The binder covers an exposed strand on a RidA family protein from Dermacoccaceae, together with the loop leading into that strand and a neighboring loop rich in aspartates. It is a nanobody, and both chains are numbered sequentially rather than by an antibody scheme.

Target: MKATISWWDLADTGQTIDSLRRQLEHDGVTEWSKVSGLRVKIWISDPTTDRWGAVMLWDDYADQADTPPNRAAQLIGSPATMRFTADVELIVEGPGEKGLS

Starting nanobody: QVQLQESGGGLVQAGGSLRLSCAASEHDSSIQAAGWFRQAPGKEREFVAAIDWIDGPTYYADSVKGRFTISRDNAKRTQYLQMSSLKPEDTAVYYCAASRFFLAPNPLAKVNYWGQGTQVTVSS

In silico complex, binder last:
Amino acid sequence: MKATISWWDLADTGQTIDSLRRQLEHDGVTEWSKVSGLRVKIWISDPTTDRWGAVMLWDDYADQADTPPNRAAQLIGSPATMRFTADVELIVEGPGEKGLS
Amino acid sequence: QVQLQESGGGLVQAGGSLRLSCAASEHDSSIQAAGWFRQAPGKEREFVAAIDWIDGPTYYADSVKGRFTISRDNAKRTQYLQMSSLKPEDTAVYYCAASRFFLAPNPLAKVNYWGQGTQVTVSS
């Protein structure tokens, strides 16, 4: 299993955390739920650094280059500021509530 | 462990063209960026071109813009460097590179895997 983390610095891009959140709520998640080998995609933001991003967990067989167009990259008009992938060693589910909605 | 193998180097006249290939020994779904560096005799290794393996954008050193084109074939685990309008100053050993990191605007600021190099010689 692999974990991929990506970030966009939003400074001078014409997008904000609010604009990207609205687009995500409106249209953008359904295609990701159908991606082969994707276990979870978590969208993240940090208003103190003006950043938007995602964390993704992948099965080892997954083809990360064969995914839906990245909506944030399309709206921002640039590729991610940073993206990296690491090996997942272990996952433990805690007693917390599932989901964010 | 991914191993990178370059091919397609050689001797070419100025104004000519070459296509370099770089194949990975196995599929590695963690690769985020790939590209090429070159090193001329007595000089430091310099960036030539990179591709965002996931999203597709390409990046070039100023000295090669408009003359070189990087591309990839994900199914074949192969990246390509099409070199056109070659100049004697393009003479170097060309190294392919791949990374688990993508960083803009310097996509290959960190490199995890290097090829062994292929010689390109451009005669006047």

None of these binders has been made or assayed; all structures and binding effects are computed. Each mutant is built from, and compared with, the best design so far, called the incumbent. Edits are always in the binder.

## Mutant 1: D52N and F102E

Problem: D52 in CDR2 forms a salt bridge with target R83. F102 in CDR3 packs against target P79 and R83 and shares a backbone hydrogen bond with R83. True or false: the D52N, F102E mutant is predicted to bind less tightly than the incumbent.

Solution: True, by a wide margin. The mutant has no reliable docking position and is dropped. Losing the charge pair or burying a carboxylate in place of a ring could each be responsible.

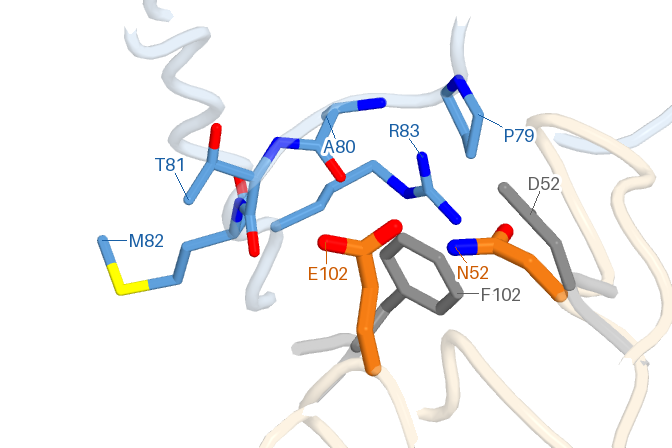
F102E and D52N overlaid on the earlier pose near target P79 to R83, with old side chains gray, new ones orange and target residues blue. Only one of the repeated predictions is pictured each time, with dashes for its possible hydrogen bonds; the text goes by what most predictions agree on, which may be fewer bonds.

## Mutant 2: D52A and F101N

Problem: D52 pairs with target R83, while F101 in CDR3 rests on target F84. Is predicted binding worse or better with D52A and F101N?

Solution: Far worse, and the bound arrangement is uncertain. The pair removes both a salt bridge and a hydrophobic contact, so neither edit can be blamed alone. The starting design stays.

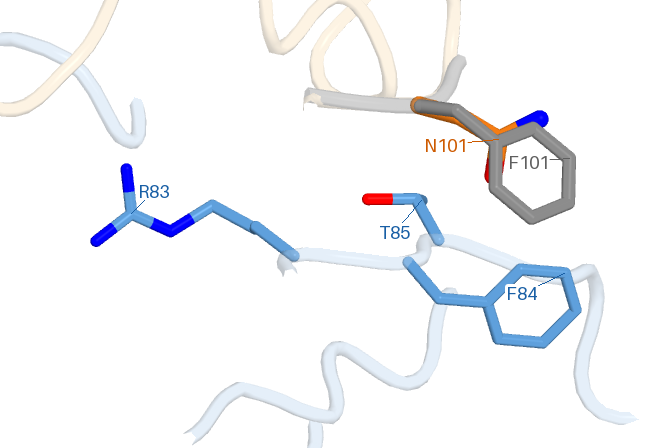
F101N beside target R83, F84 and T85.

## Mutant 3: S30N and I54W

Problem: S30 in CDR1 lies against target T85, and I54 in CDR2 against target Q64, A65 and R83. Compared with the incumbent, does the S30N, I54W version have improved predicted binding?

Solution: No, it declines steeply, and the edits are discarded. There is no trustworthy complex to inspect, but both side chains grow, so crowding is plausible.

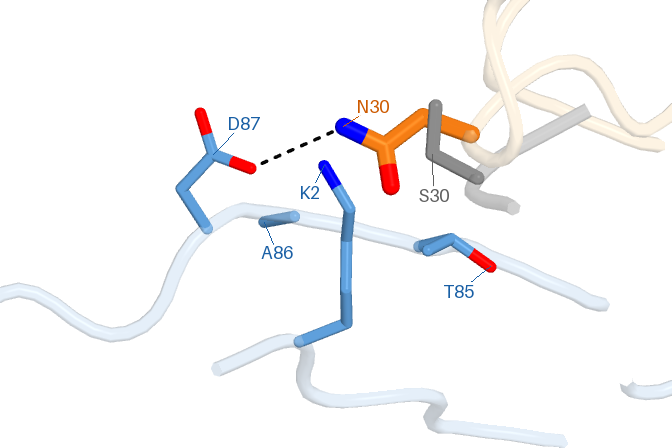
S30N beside target K2, T85, A86 and D87.

## Mutant 4: L103M and A104G

Problem: In CDR3, L103 packs against target M82, while A104 touches target T81 and bonds to its backbone. True or false: L103M with A104G is predicted to weaken binding.

Solution: False; binding is roughly equal, so the incumbent stays. M103 still covers target M82. G104 loses the packing but keeps the hydrogen bond, which needs no side chain, and binder F102 gains contact with target A80.

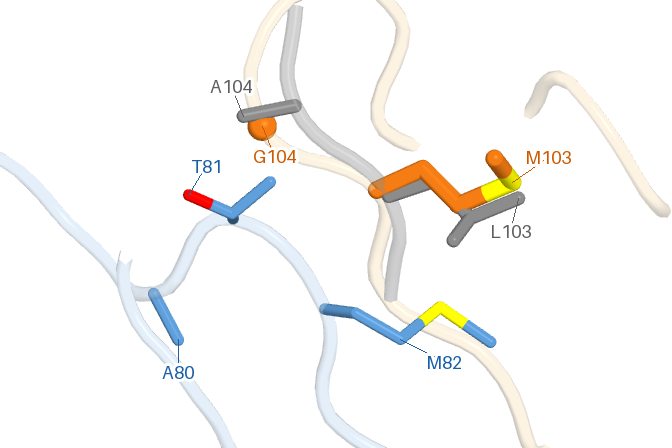
A104G and L103M beside target A80, T81 and M82.

## Mutant 5: S30G

Problem: S30 presses against target T85. Is modelled binding worse or better with S30G?

Solution: Better, and this mutant becomes the incumbent. G30 makes a backbone hydrogen bond to target T85. Glycine's small size and flexibility probably let the main chain approach the strand.

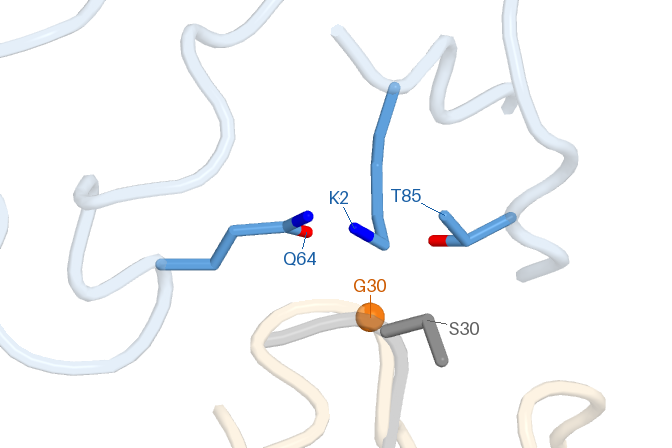
S30G beside target K2, Q64 and T85.

## Mutant 6: F101L and A104L

Problem: In the incumbent, F101 packs against target M82 and F84, and A104 offers only its backbone bond to target T81. Does the F101L, A104L version have improved predicted binding?

Solution: Yes, and both edits are kept. L101 retains both hydrophobic partners, while L104 keeps the bond and adds packing against target T81. Leucine may fit the strand's surface better at either position; the pair does not reveal which.

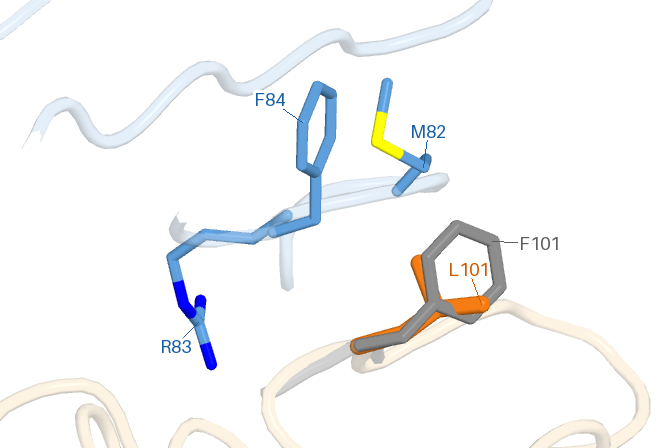
F101L beside target M82, R83 and F84.

## Mutant 7: A33V

Problem: A33 in CDR1 has no lasting contact with the target. True or false: the A33V mutant is expected to bind less tightly than the incumbent.

Solution: False; the two are about level, and alanine stays. Valine does not engage the target either, so its extra bulk seems merely tolerated.

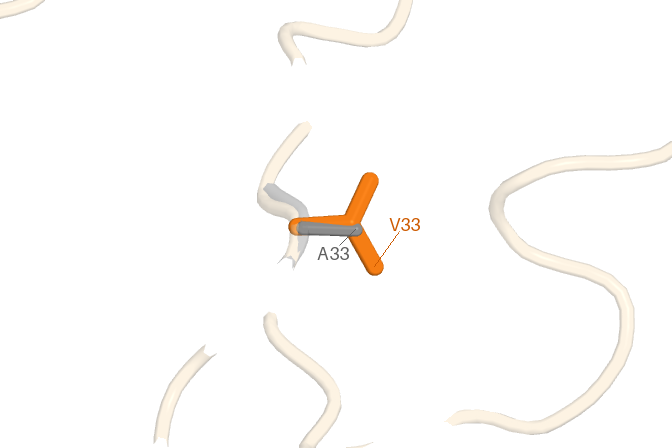
A33V, with no target residue near enough to draw.

## Mutant 8: D28I

Problem: D28 in CDR1 only grazes target K2. Is predicted binding worse or better with D28I?

Solution: Worse, so aspartate stays. I28 makes no stable contact, and binder S29 loses its hydrogen bonds to target D60 and Q64. Aspartate may shape the loop for its neighbor, and its charge may also complement the lysine.

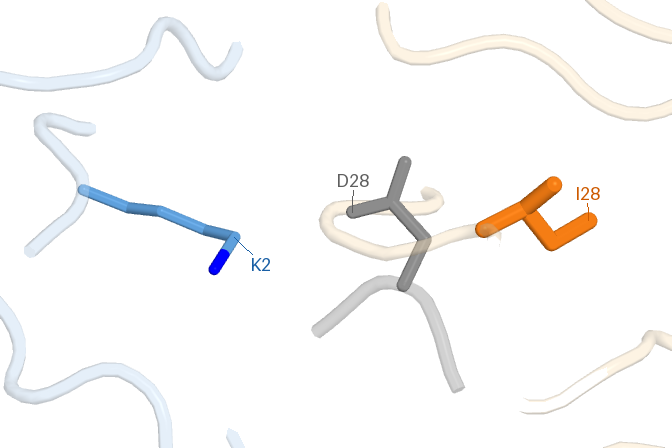
D28I beside target K2.

## Mutant 9: P105A

Problem: P105 in CDR3 makes no persistent contact with the target. Does P105A improve computed binding over the incumbent?

Solution: Yes, and it is carried forward. A105 makes no persistent contact either, but binder L104 now reaches target P79, and the backbone bond from binder G30 to target T85 shows up again. Removing proline's rigid ring may let CDR3 settle more closely.

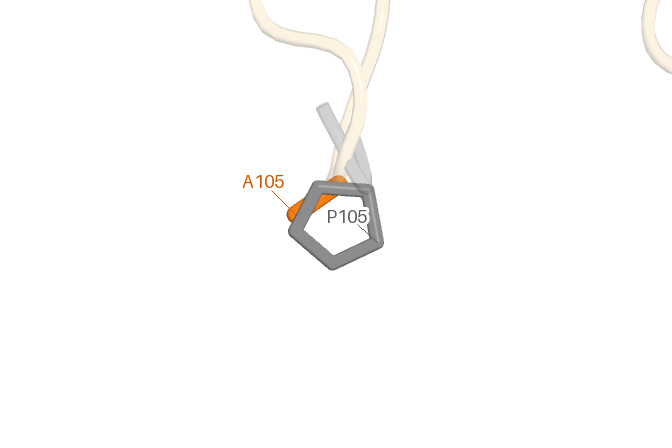
P105A, with no target residue near enough to draw.

## Mutant 10: R100T

Problem: R100 in CDR3 forms a salt bridge with target D87 and a backbone bond with target T85, but sits near the like charge of target K2. True or false: R100T is predicted to loosen binding.

Solution: True, so arginine stays. T100 keeps only the backbone bond. Binder H27 gains a hydrogen bond to target A62's backbone, while binder G30 loses its bond to target T85. The salt bridge apparently outweighs any repulsion from the lysine.

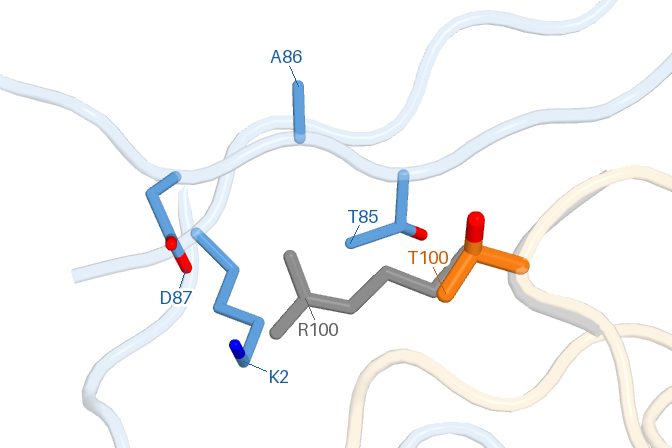
R100T beside target K2, T85, A86 and D87.

## Mutant 11: L103V

Problem: L103 lies against target M82. Is predicted binding worse or better with L103V?

Solution: Neither; it is essentially unchanged, and leucine stays. The shorter valine only brushes target T81 and M82, while binder R100 gains packing against target T85. Close packing at 103 appears to matter little.

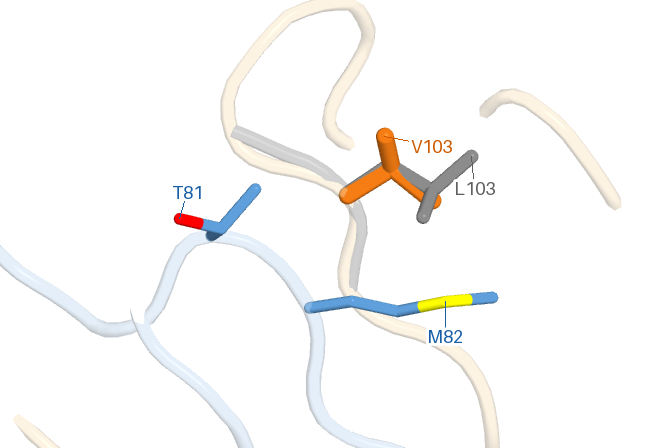
L103V beside target T81 and M82.

## Mutant 12: G30S and L103N

Problem: G30 bonds through its backbone to target T85, and L103 covers target M82. Does the G30S, L103N version have improved predicted binding?

Solution: No, it declines, and neither edit is kept. S30 packs against target K2 and T85 but lacks the bond; N103 still touches target M82. Binder H27 gains packing against target Y61, and binder R100 another bond to target T85's backbone. Mutant 5 makes serine the likelier cause, though a polar asparagine against methionine may contribute.

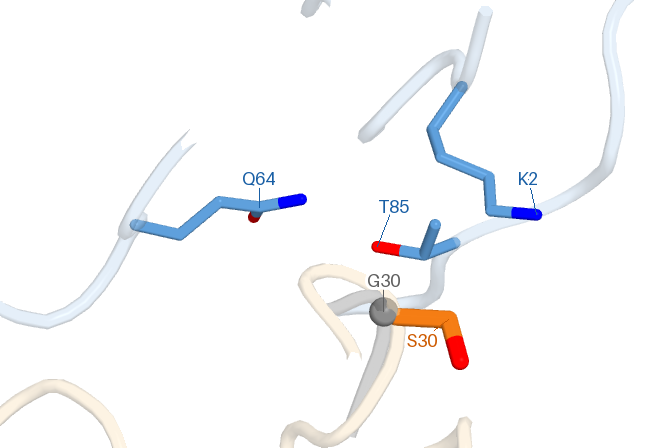
G30S beside target K2, Q64 and T85.

## Mutant 13: G30S and L104A

Problem: G30 bonds to target T85, while L104 packs against target P79 and T81 and bonds to the latter's backbone. True or false: G30S with L104A is predicted to bind less tightly than the incumbent.

Solution: True, so the incumbent stands. S30 again trades the bond for packing against target K2 and T85. A104 keeps its hold on target T81 but cannot reach P79. Either loss could explain the decline.

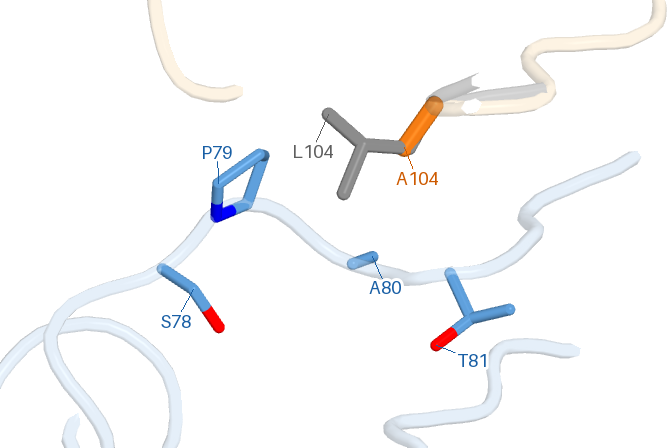
L104A beside target S78, P79, A80 and T81.

## Mutant 14: F102L

Problem: F102 packs against target P79 and R83 and bonds to the arginine's backbone. Is modelled binding worse or better with F102L?

Solution: Worse, so phenylalanine stays. L102 keeps the bond but loses both packing contacts. A broad, flat ring probably suits proline and arginine in a way that leucine cannot match.

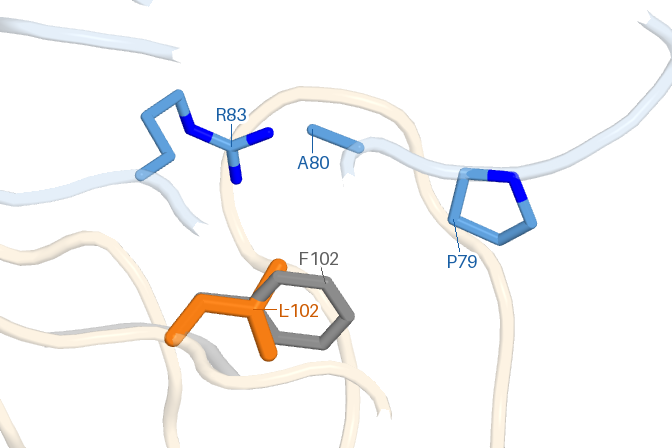
F102L beside target P79, A80 and R83.

## Mutant 15: G30L and L101Y

Problem: G30 bonds to target T85, and L101 packs against target M82 and F84. Does the G30L, L101Y version have improved predicted binding?

Solution: No, it falls sharply, and both edits are dropped. L30 packs against target K2 and T85 without the bond, and Y101 touches only target F84. Binder S29 loses its bonds to target D60 and Q64, although framework N74 gains contact with target A65. Bulk at 30 may displace CDR1, but tyrosine could share the blame.

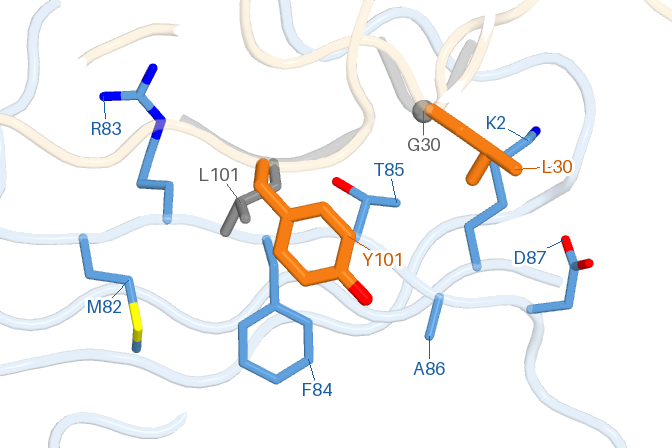
G30L and L101Y beside target K2 and M82 to D87.

## Mutant 16: P57Y

Problem: P57 in CDR2 rests on target P79. True or false: the P57Y mutant is predicted to bind less tightly than the incumbent.

Solution: False; it binds more tightly in the model and becomes the incumbent. Y57 spans target S78 and P79, and binder S29 gains a hydrogen bond to target K2. Binder Q32 loses its bonds to target R83, and binder L101 its contact with target M82. The ring's wider coverage of the loop plausibly outweighs these losses.

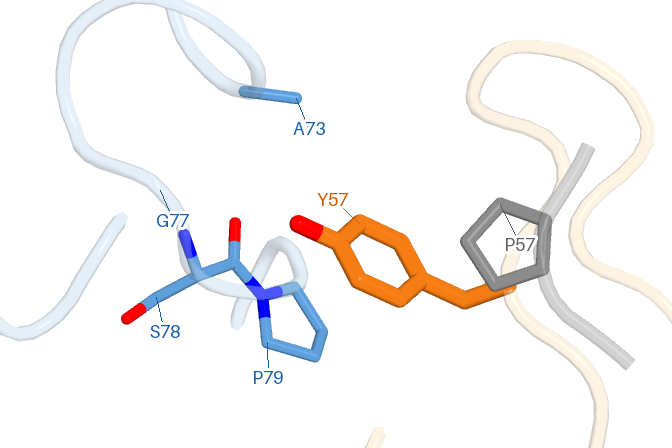
P57Y beside target A73, G77, S78 and P79.

## What this target wants

The best design carries S30G, P57Y, F101L, A104L and P105A. It is predicted to bind far better than the start, with a confidently modelled interface.

Final nanobody: QVQLQESGGGLVQAGGSLRLSCAASEHDSGIQAAGWFRQAPGKEREFVAAIDWIDGYTYYADSVKGRFTISRDNAKRTQYLQMSSLKPEDTAVYYCAASRLFLLANPLAKVNYWGQGTQVTVSS

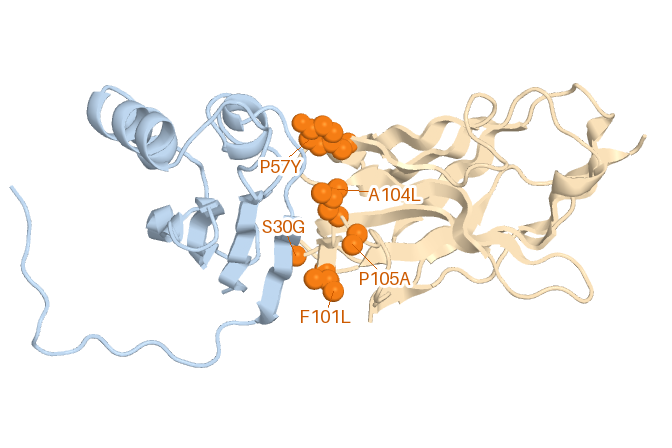
The final complex, with the target pale blue, the binder pale orange and changed side chains as orange spheres.

The predictions favor a CDR3 that runs along the target's strand, with binder positions 100, 102 and 104 bonding backbone to backbone with target T85, R83 and T81. They prefer arginine at 100 to pair with target D87, phenylalanine at 102, and alanine over proline at 105. Leucines at 101 and 104 are favored as a pair, covering target F84, T81 and P79. Position 103 is more forgiving.

In CDR1, the models favor glycine at 30, with D28 supporting S29's bonds to the target's acidic loop. In CDR2, they favor tyrosine at 57 over target S78 and P79, and retain D52 and D55 paired with target R83, with I54 packed alongside.

The predictions argue against a side chain at 30, a hydrophobic replacement for D28, and losing the charge at 100 or the ring at 102. Neutralizing D52, enlarging I54 and putting polar groups at 101 also look risky, though each appears only alongside another edit.